# Editing a minibinder against a DUF1416 protein

The target is a DUF1416 domain-containing protein from an Actinomycetes bacterium. Its binding site consists of β-strands with exposed backbone and aromatic side chains, bordered by loops carrying several acidic residues.

Target sequence: MCGANPERTQTGDYAITGTVAVDGVRRPGAYVRLLDKDGEFVAESPTSREGSFAFFAAPGDWTVRLILPTGSIDRRTVLTEKGGASVEFAV

Starting binder, 68 residues: RIEEVWEALRSAAEAIFPDDSEFRLRRDGNRVTLIYRSPRDGSWNTLAVNEKYADRSLVDAQLAALAQ

Structure prediction before any mutation:
């Protein structure tokens, strides 16, 4: 279960969370990459067994990239000081 | 600092995996990669973090999500 820890830091870090489903089925082990506003690599992690992922970052503009053998899919998201962001992939 | 990211990843991996045959750490420039054997299906997975963006708390949060 991704993102269940309530202990966020006081440094202003917030969660970008989401799920990956392929043909209606949650996909574990899919790689998701976090990129900054300039497209620079920030982090990369596989989805959980429930097909979920989480990244923690400061407020700003971010891109989440789903990497599949068939190609990649980008989703832009914005973290604000009001809370985290949710990004869903249904392919 | 890259040393702090490296130590955070190593420390977290040692807490999660039974021994060092289940994980490896690599550094490629400004990127630190944890290569680990998934306890769910035995496949090899990676978790990578850019030192520019990775402070101790961010690394800890990413690894906590992985442990689930």
């Amino acid at each position: 279960m991704c993102g269940a820890n309530p202990e966020r830091t006081q440094t202003g870090d917030y969660a970008i969370t989401g799920t990956v489903a392929v043909d209606g089925v949650r996909r574990p082990g899919a790689y998701v990459r976090l990129l900054d506003k300039d497209g620079e690599f920030v982090a990369e992690s596989p989805t959980s067994r429930e097909g979920s992922f989480a990244f923690f970052a400061a407020p700003g503009d971010w891109t989440v990239r789903l990497i599949l053998p068939t190609g990649s899919i980008d989703r832009r998201t914005v973290l604000t000081e009001k809370g985290g962001a949710s990004v869903e992939f249904a392919v | 600092r890259i040393e702090e990211v490296w130590e955070a990843l190593r420390s977290a991996a040692e807490a999660i995996f039974p021994d060092d045959s289940e994980f490896r750490l690599r550094r490629d420039g400004n990127r630190v990669t944890l290569i680990y054997r998934s306890p769910r299906d035995g496949s090899w997975n990676t978790l990578a973090v850019n030192e520019k963006y990775a402070d101790r708390s961010l690394v800890d949060a990413q690894l906590a999500a992985l442990a689930q």

The binder's third strand pairs with the target backbone at Val42 and Glu44, while its second helix lies against target Phe55 and Phe56. All structures and effects described here are computed, not measured by experiment. Each variant is built on and compared with the baseline, the best design so far.

## 1. L58W and Q62T

Relative to the baseline, L58W with Q62T seems to leave predicted complex formation about the same. Binder Trp58 rests on target Phe56, as leucine did. Binder Thr62 only grazes that ring, giving up glutamine's hydrogen bond to the target Ala54 backbone and its contact with Phe55. The binder shifts, and its Asn50 gains a hydrogen bond to target Glu40, which may compensate. Neither edit is kept.

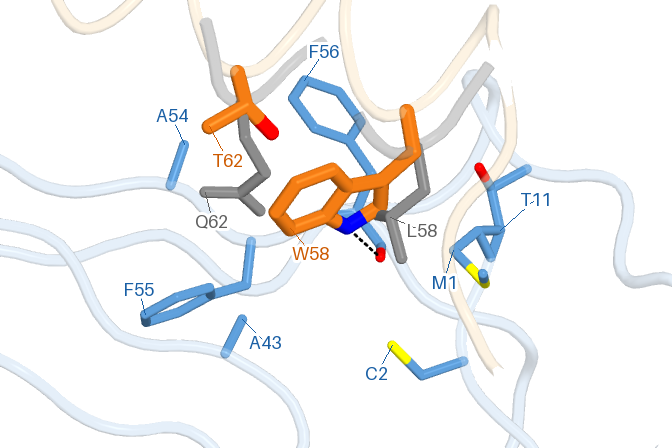
L58W and Q62T near target Ala54, Phe55 and Phe56, with old side chains gray, new ones orange and target residues blue. The close-ups each come from a single predicted structure, whose polar contacts are dashed; only those that persist from model to model count as bonds in the text.

## 2. R40K and N50H

The expectation is that R40K with N50H weakens binding greatly. In the baseline, binder Arg40 lies against the like-charged target Arg49, while binder Asn50 contacts target Phe41 and Val42 and hydrogen-bonds to the backbone of both. The variant cannot be placed reliably, so its contacts are unknown. Histidine may fit poorly where the small amide sat, but either edit could be responsible. Both are dropped.

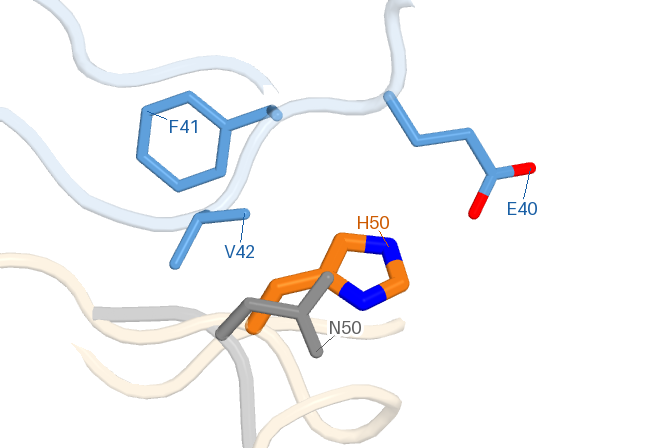
N50H beside target Glu40, Phe41 and Val42.

## 3. N45G

Predicted binding after N45G is worse than that of the baseline. Binder Asn45, in the third strand, hydrogen-bonds to target Tyr31 and touches both it and Pro46. No dependable pose emerges for the variant. Glycine removes the side chain and makes strands more flexible, and either effect could explain the loss. The baseline stands.

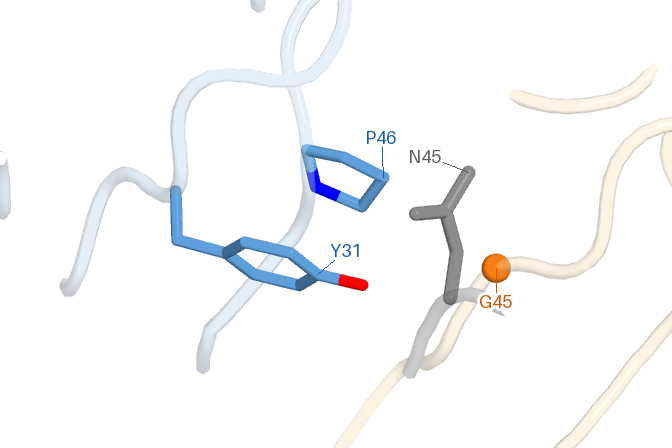
N45G beside target Tyr31 and Pro46.

## 4. A48H and N50P

A48H with N50P lowers the modelled affinity for the target. Binder Ala48 and Asn50 flank target Phe41 and pair with the backbone of target Glu44 and Val42, respectively. The variant's placement is uncertain, but proline lacks the backbone NH used in strand pairing, and histidine could crowd the phenylalanine. Neither edit is retained.

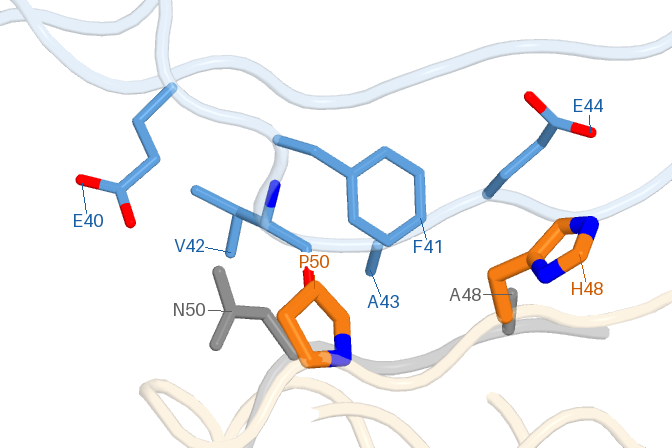
A48H and N50P laid onto the baseline's pose, along target Glu40 to Glu44.

## 5. R31F and Q62M

Grafting R31F and Q62M onto the baseline is predicted to loosen its grip. Binder Arg31, in the second strand, leans on target Phe41, and binder Gln62 hydrogen-bonds to the target Ala54 backbone. Methionine cannot reproduce the amide's bond, a plausible cost, although there is no trustworthy pose in which to examine either edit. Both are discarded.

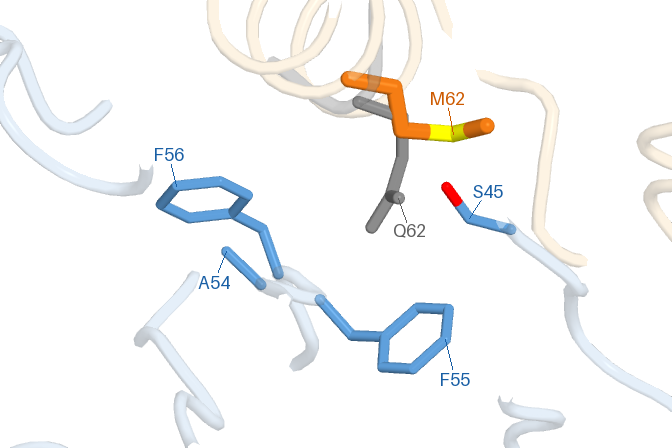
Q62M laid onto the baseline's pose, near target Ala54, Phe55 and Phe56.

## 6. N45Y and A48T

Compared with the baseline, N45Y with A48T appears to favor formation of the modelled complex. Binder Tyr45 gives up asparagine's interactions with target Tyr31 and lies against Gly29 and Pro46. Binder Thr48 preserves the backbone bond to target Glu44 and the contact with Phe41.

Aromatic rings often sit well on proline and glycine, and β-branched threonine suits a strand, so either edit may contribute. Both enter the baseline.

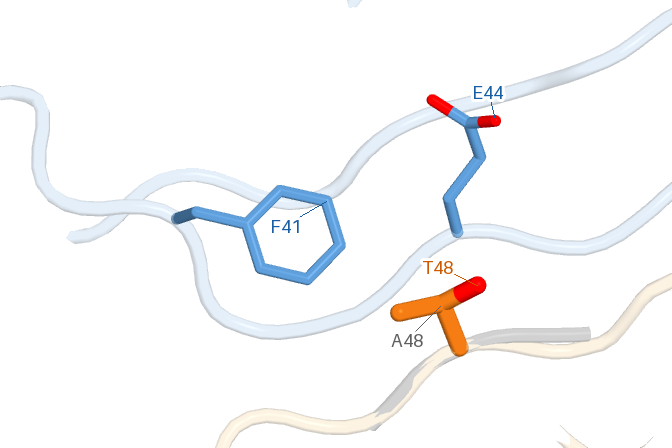
A48T beside target Phe41 and Glu44.

## 7. A61E

A61E is expected to leave binding essentially unchanged. In the binder's second helix, Glu61 touches target Phe56 just as alanine did. The added carboxylate finds no steady partner, which may be why it brings no benefit. Alanine stays.

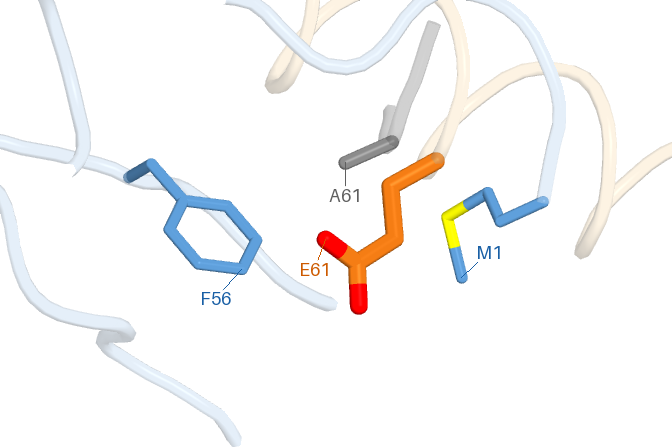
A61E near target Met1 and Phe56, with the old binder laid onto the new pose.

## 8. L47I and A61L

Computed binding after L47I and A61L is on par with the baseline. Binder Leu61 reaches beyond target Phe56 to Ala54 and Phe55, and binder Leu58 also picks up target Phe55. However, binder Ile47 merely brushes target Glu44 to Pro46, where leucine sat against Ser45, and binder Leu66 loses target Pro46. Gains and losses may cancel, and the pair is set aside.

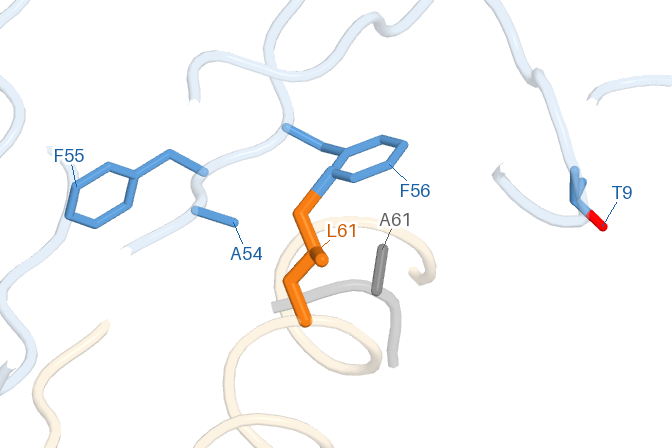
A61L near target Ala54, Phe55 and Phe56.

## 9. D28E and T48A

D28E with T48A weakens predicted affinity. Binder position 28, in the first strand, has no lasting target contact with either side chain, and binder Ala48 keeps threonine's contacts with target Phe41 and Glu44. The pose moves, and binder Leu66 leaves target Pro46.

Contacts at the edited sites do not explain the decline. Threonine may support the pairing strand better than alanine, but D28E prevents a clean comparison. The baseline keeps Asp28 and Thr48.

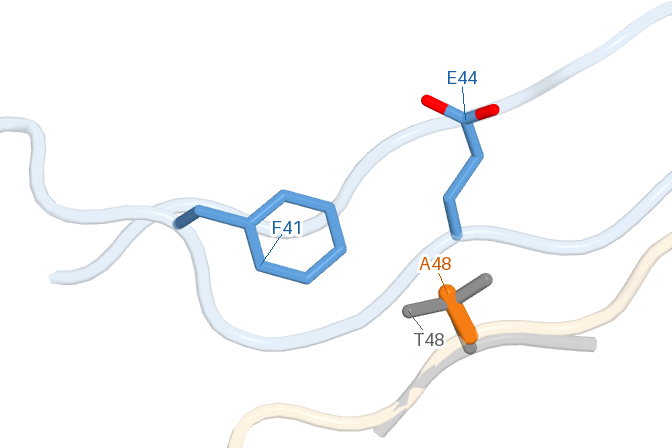
T48A beside target Phe41 and Glu44.

## 10. Y53R

Adding Y53R to the baseline leaves its predicted grip about the same. Tyr53, in a binder loop, hydrogen-bonds to target Asp36 and nestles against it, Val42 and Trp62. Arginine instead forms salt bridges with target Asp36 and Asp38 and touches Glu40 and Val42.

The binder repositions: among other changes, its Ser43 gains a hydrogen bond to target Arg49, while its Thr46 loses one to target Tyr31. The new charge pairs apparently only offset what is lost, and tyrosine remains.

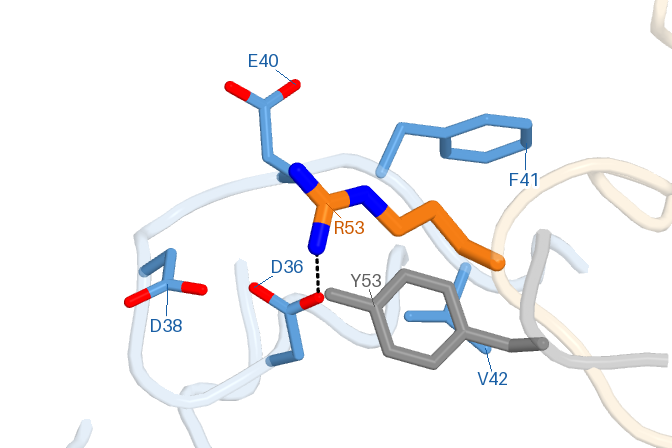
Y53R near target Asp36, Asp38, Glu40 and Val42, with the old binder laid onto the new pose.

## 11. L25V and A61K

Relative to the baseline, L25V with A61K is predicted to favor complex formation. Binder Lys61 keeps alanine's contact with target Phe56, adds a salt bridge to Asp13, and lies against Gly12, hydrogen-bonding to its backbone. Binder Gln62 also regains its bond to the target Ala54 backbone.

Lysine's hydrocarbon stem and positive tip plausibly suit an aromatic ring next to an acid, a combination that neither glutamate nor leucine offered. Binder position 25 makes no stable target contact before or after, but could act through the fold. Both edits are carried forward.

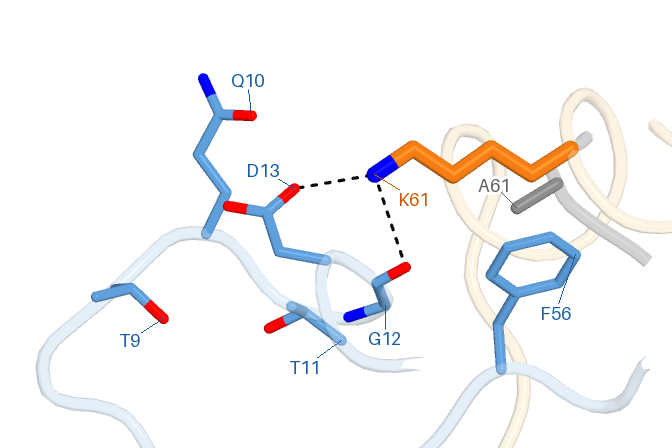
A61K near target Gly12, Asp13 and Phe56.

## 12. R31E and L58P

The prediction is that R31E with L58P weakens binding severely. Binder Glu31 still touches target Phe41, but binder Pro58 scarcely reaches target Phe56. Binder Tyr53 loses target Trp62, and binder Gln62 switches its hydrogen bond from the backbone of target Ala54 to that of Phe56. Proline probably distorts the helix, though reversing a charge near an acidic site may also hurt. Neither edit is adopted.

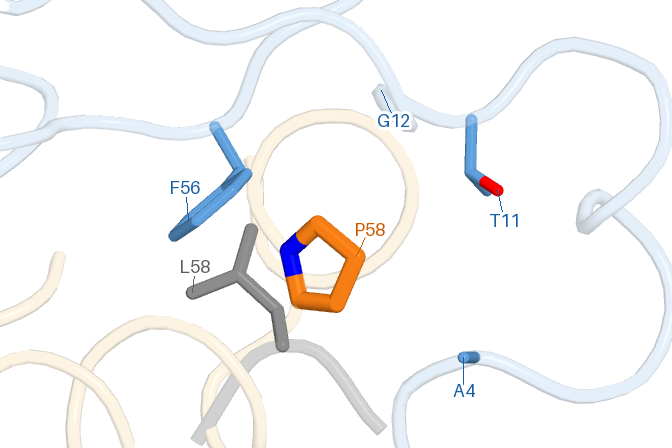
L58P near target Thr11, Gly12 and Phe56.

## 13. L58I

Modelled binding after L58I is better than that of the baseline. Binder Ile58 sits on target Phe56, as leucine did, while binder Tyr45 loses target Gly29 and binder Leu66 loses target Pro46. The gain belongs to this single edit, yet the contacts do not account for it. Isoleucine's shape may simply fit the ring better. It joins the baseline.

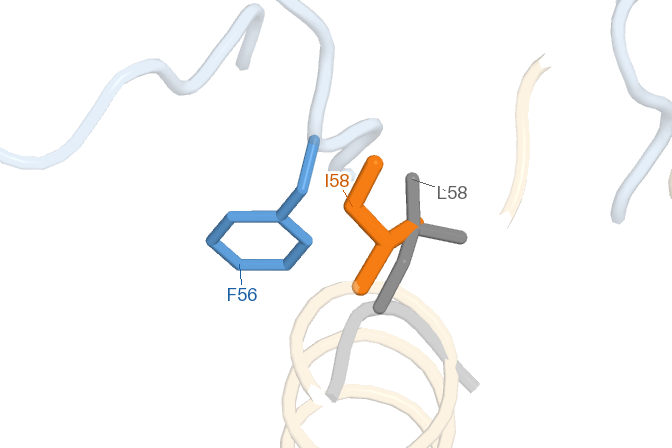
L58I beside target Phe56.

## 14. D55T and A65V

D55T with A65V improves computed affinity. In the second helix, binder Val65 extends alanine's contact with target Phe56 to include Ala54. In the preceding loop, binder Asp55 had no persistent contact in the baseline, whereas Thr55 lightly touches target Asp13, which now also meets binder Ile58. Fuller hydrophobic packing and one less negative charge near an acid are both reasonable explanations. The two edits are kept together.

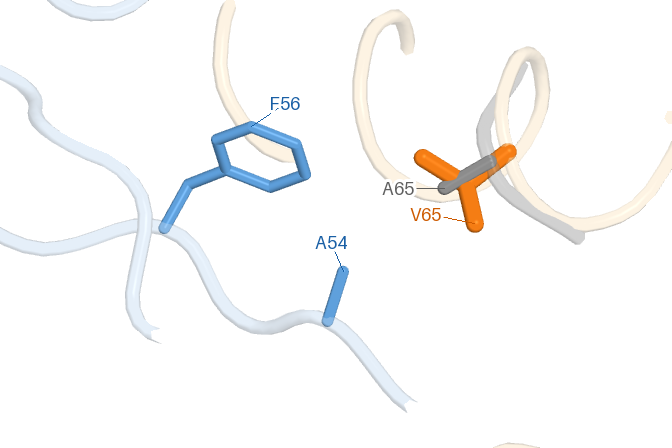
A65V beside target Ala54 and Phe56.

## 15. N50R and S57E

Grafting N50R and S57E onto the baseline loosens its predicted grip. Binder Arg50 preserves asparagine's interactions with target Phe41 and Val42 and adds a salt bridge to Glu40, but binder Lys52 loses its own bridge to that residue. Binder Glu57, replacing a serine with no regular contact, brings negative charge close to target Asp13, which binder Ile58 no longer touches. The variant may therefore just exchange one salt bridge for another while adding repulsion. It is not retained.

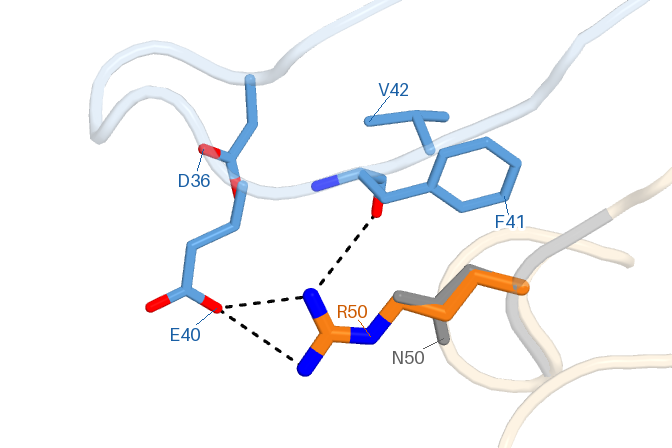
N50R near target Asp36, Glu40, Phe41 and Val42.

## 16. I35D

Against the baseline, I35D seems to disfavor formation of the computed complex. Neither side chain at this position in the binder's second strand engages the target steadily, so contacts offer no explanation. Aspartate is charged and a poor strand former, and may destabilize the binder's own sheet. Isoleucine stays.

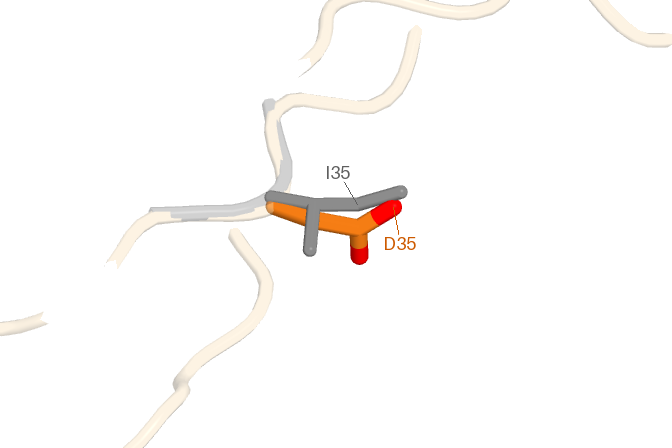
I35D, with no target residue close enough to be drawn.

## 17. A8L

A8L is expected to leave binding much as it is. Position 8, in the binder's first helix, makes no sustained target contact as alanine or leucine. Elsewhere, target Asp13 gains a hydrogen bond from binder Ser57 and a salt bridge from binder Lys61, while binder Lys52 loses its bridge to target Glu40. These indirect changes may balance, and the edit is left out.

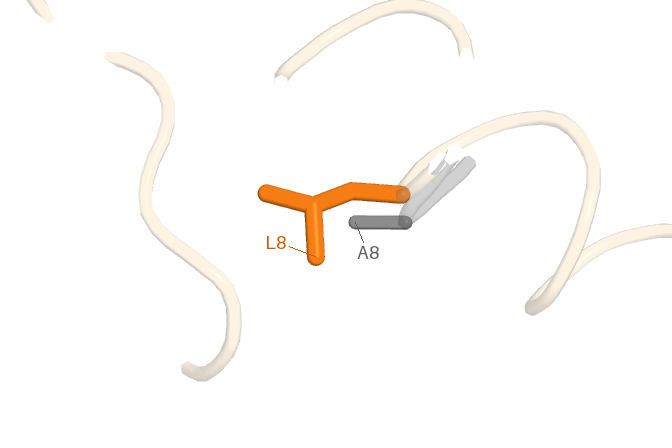
A8L, with no target residue near enough to be shown.

## What this target wants from a binder

The best design is variant 14, which carries L25V, N45Y, A48T, D55T, L58I, A61K and A65V. It is predicted to bind far better than the starting design, with a confidently modelled interface.

Final sequence: RIEEVWEALRSAAEAIFPDDSEFRVRRDGNRVTLIYRSPRDGSWYTLTVNEKYATRSIVDKQLAVLAQ

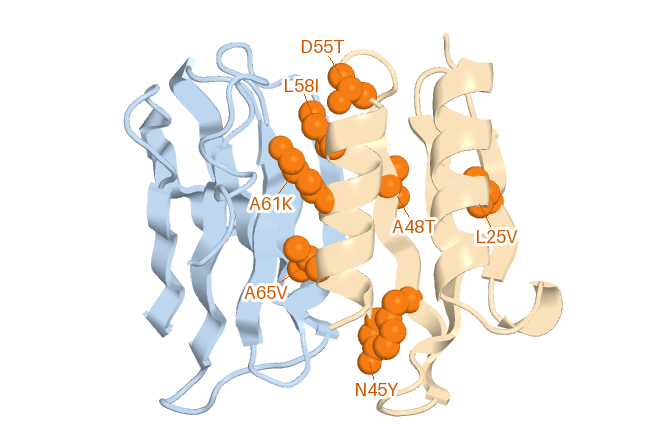
The final complex, with the target pale blue, the binder pale orange and side chains that differ from the start as orange spheres.

The predictions favor a binder strand whose backbone bonds to the target: Thr46 to target Tyr31, Thr48 to target Glu44 and Asn50 to target Val42. Compact side chains at binder positions 48 and 50 flank target Phe41, assisted by binder Arg31, while binder Tyr45 covers target Pro46. In the adjoining binder loop, Lys52 pairs with target Glu40, and position 53 engages target Asp36 about equally well as tyrosine or arginine.

On the binder's second helix, the predictions favor surrounding target Phe56 with branched hydrophobic residues, Ile58 and Val65, and the long side chain of Lys61. That lysine's salt bridge to target Asp13 comes and goes and is absent from the final model. Binder Gln62 supplies an amide for the target Ala54 backbone.

The predictions disfavor glycine at binder position 45 and aspartate at 35. Paired edits also suggest, less directly, avoiding proline in the pairing strand or contact helix, and negative charge at binder positions 55 and 57, near target Asp13.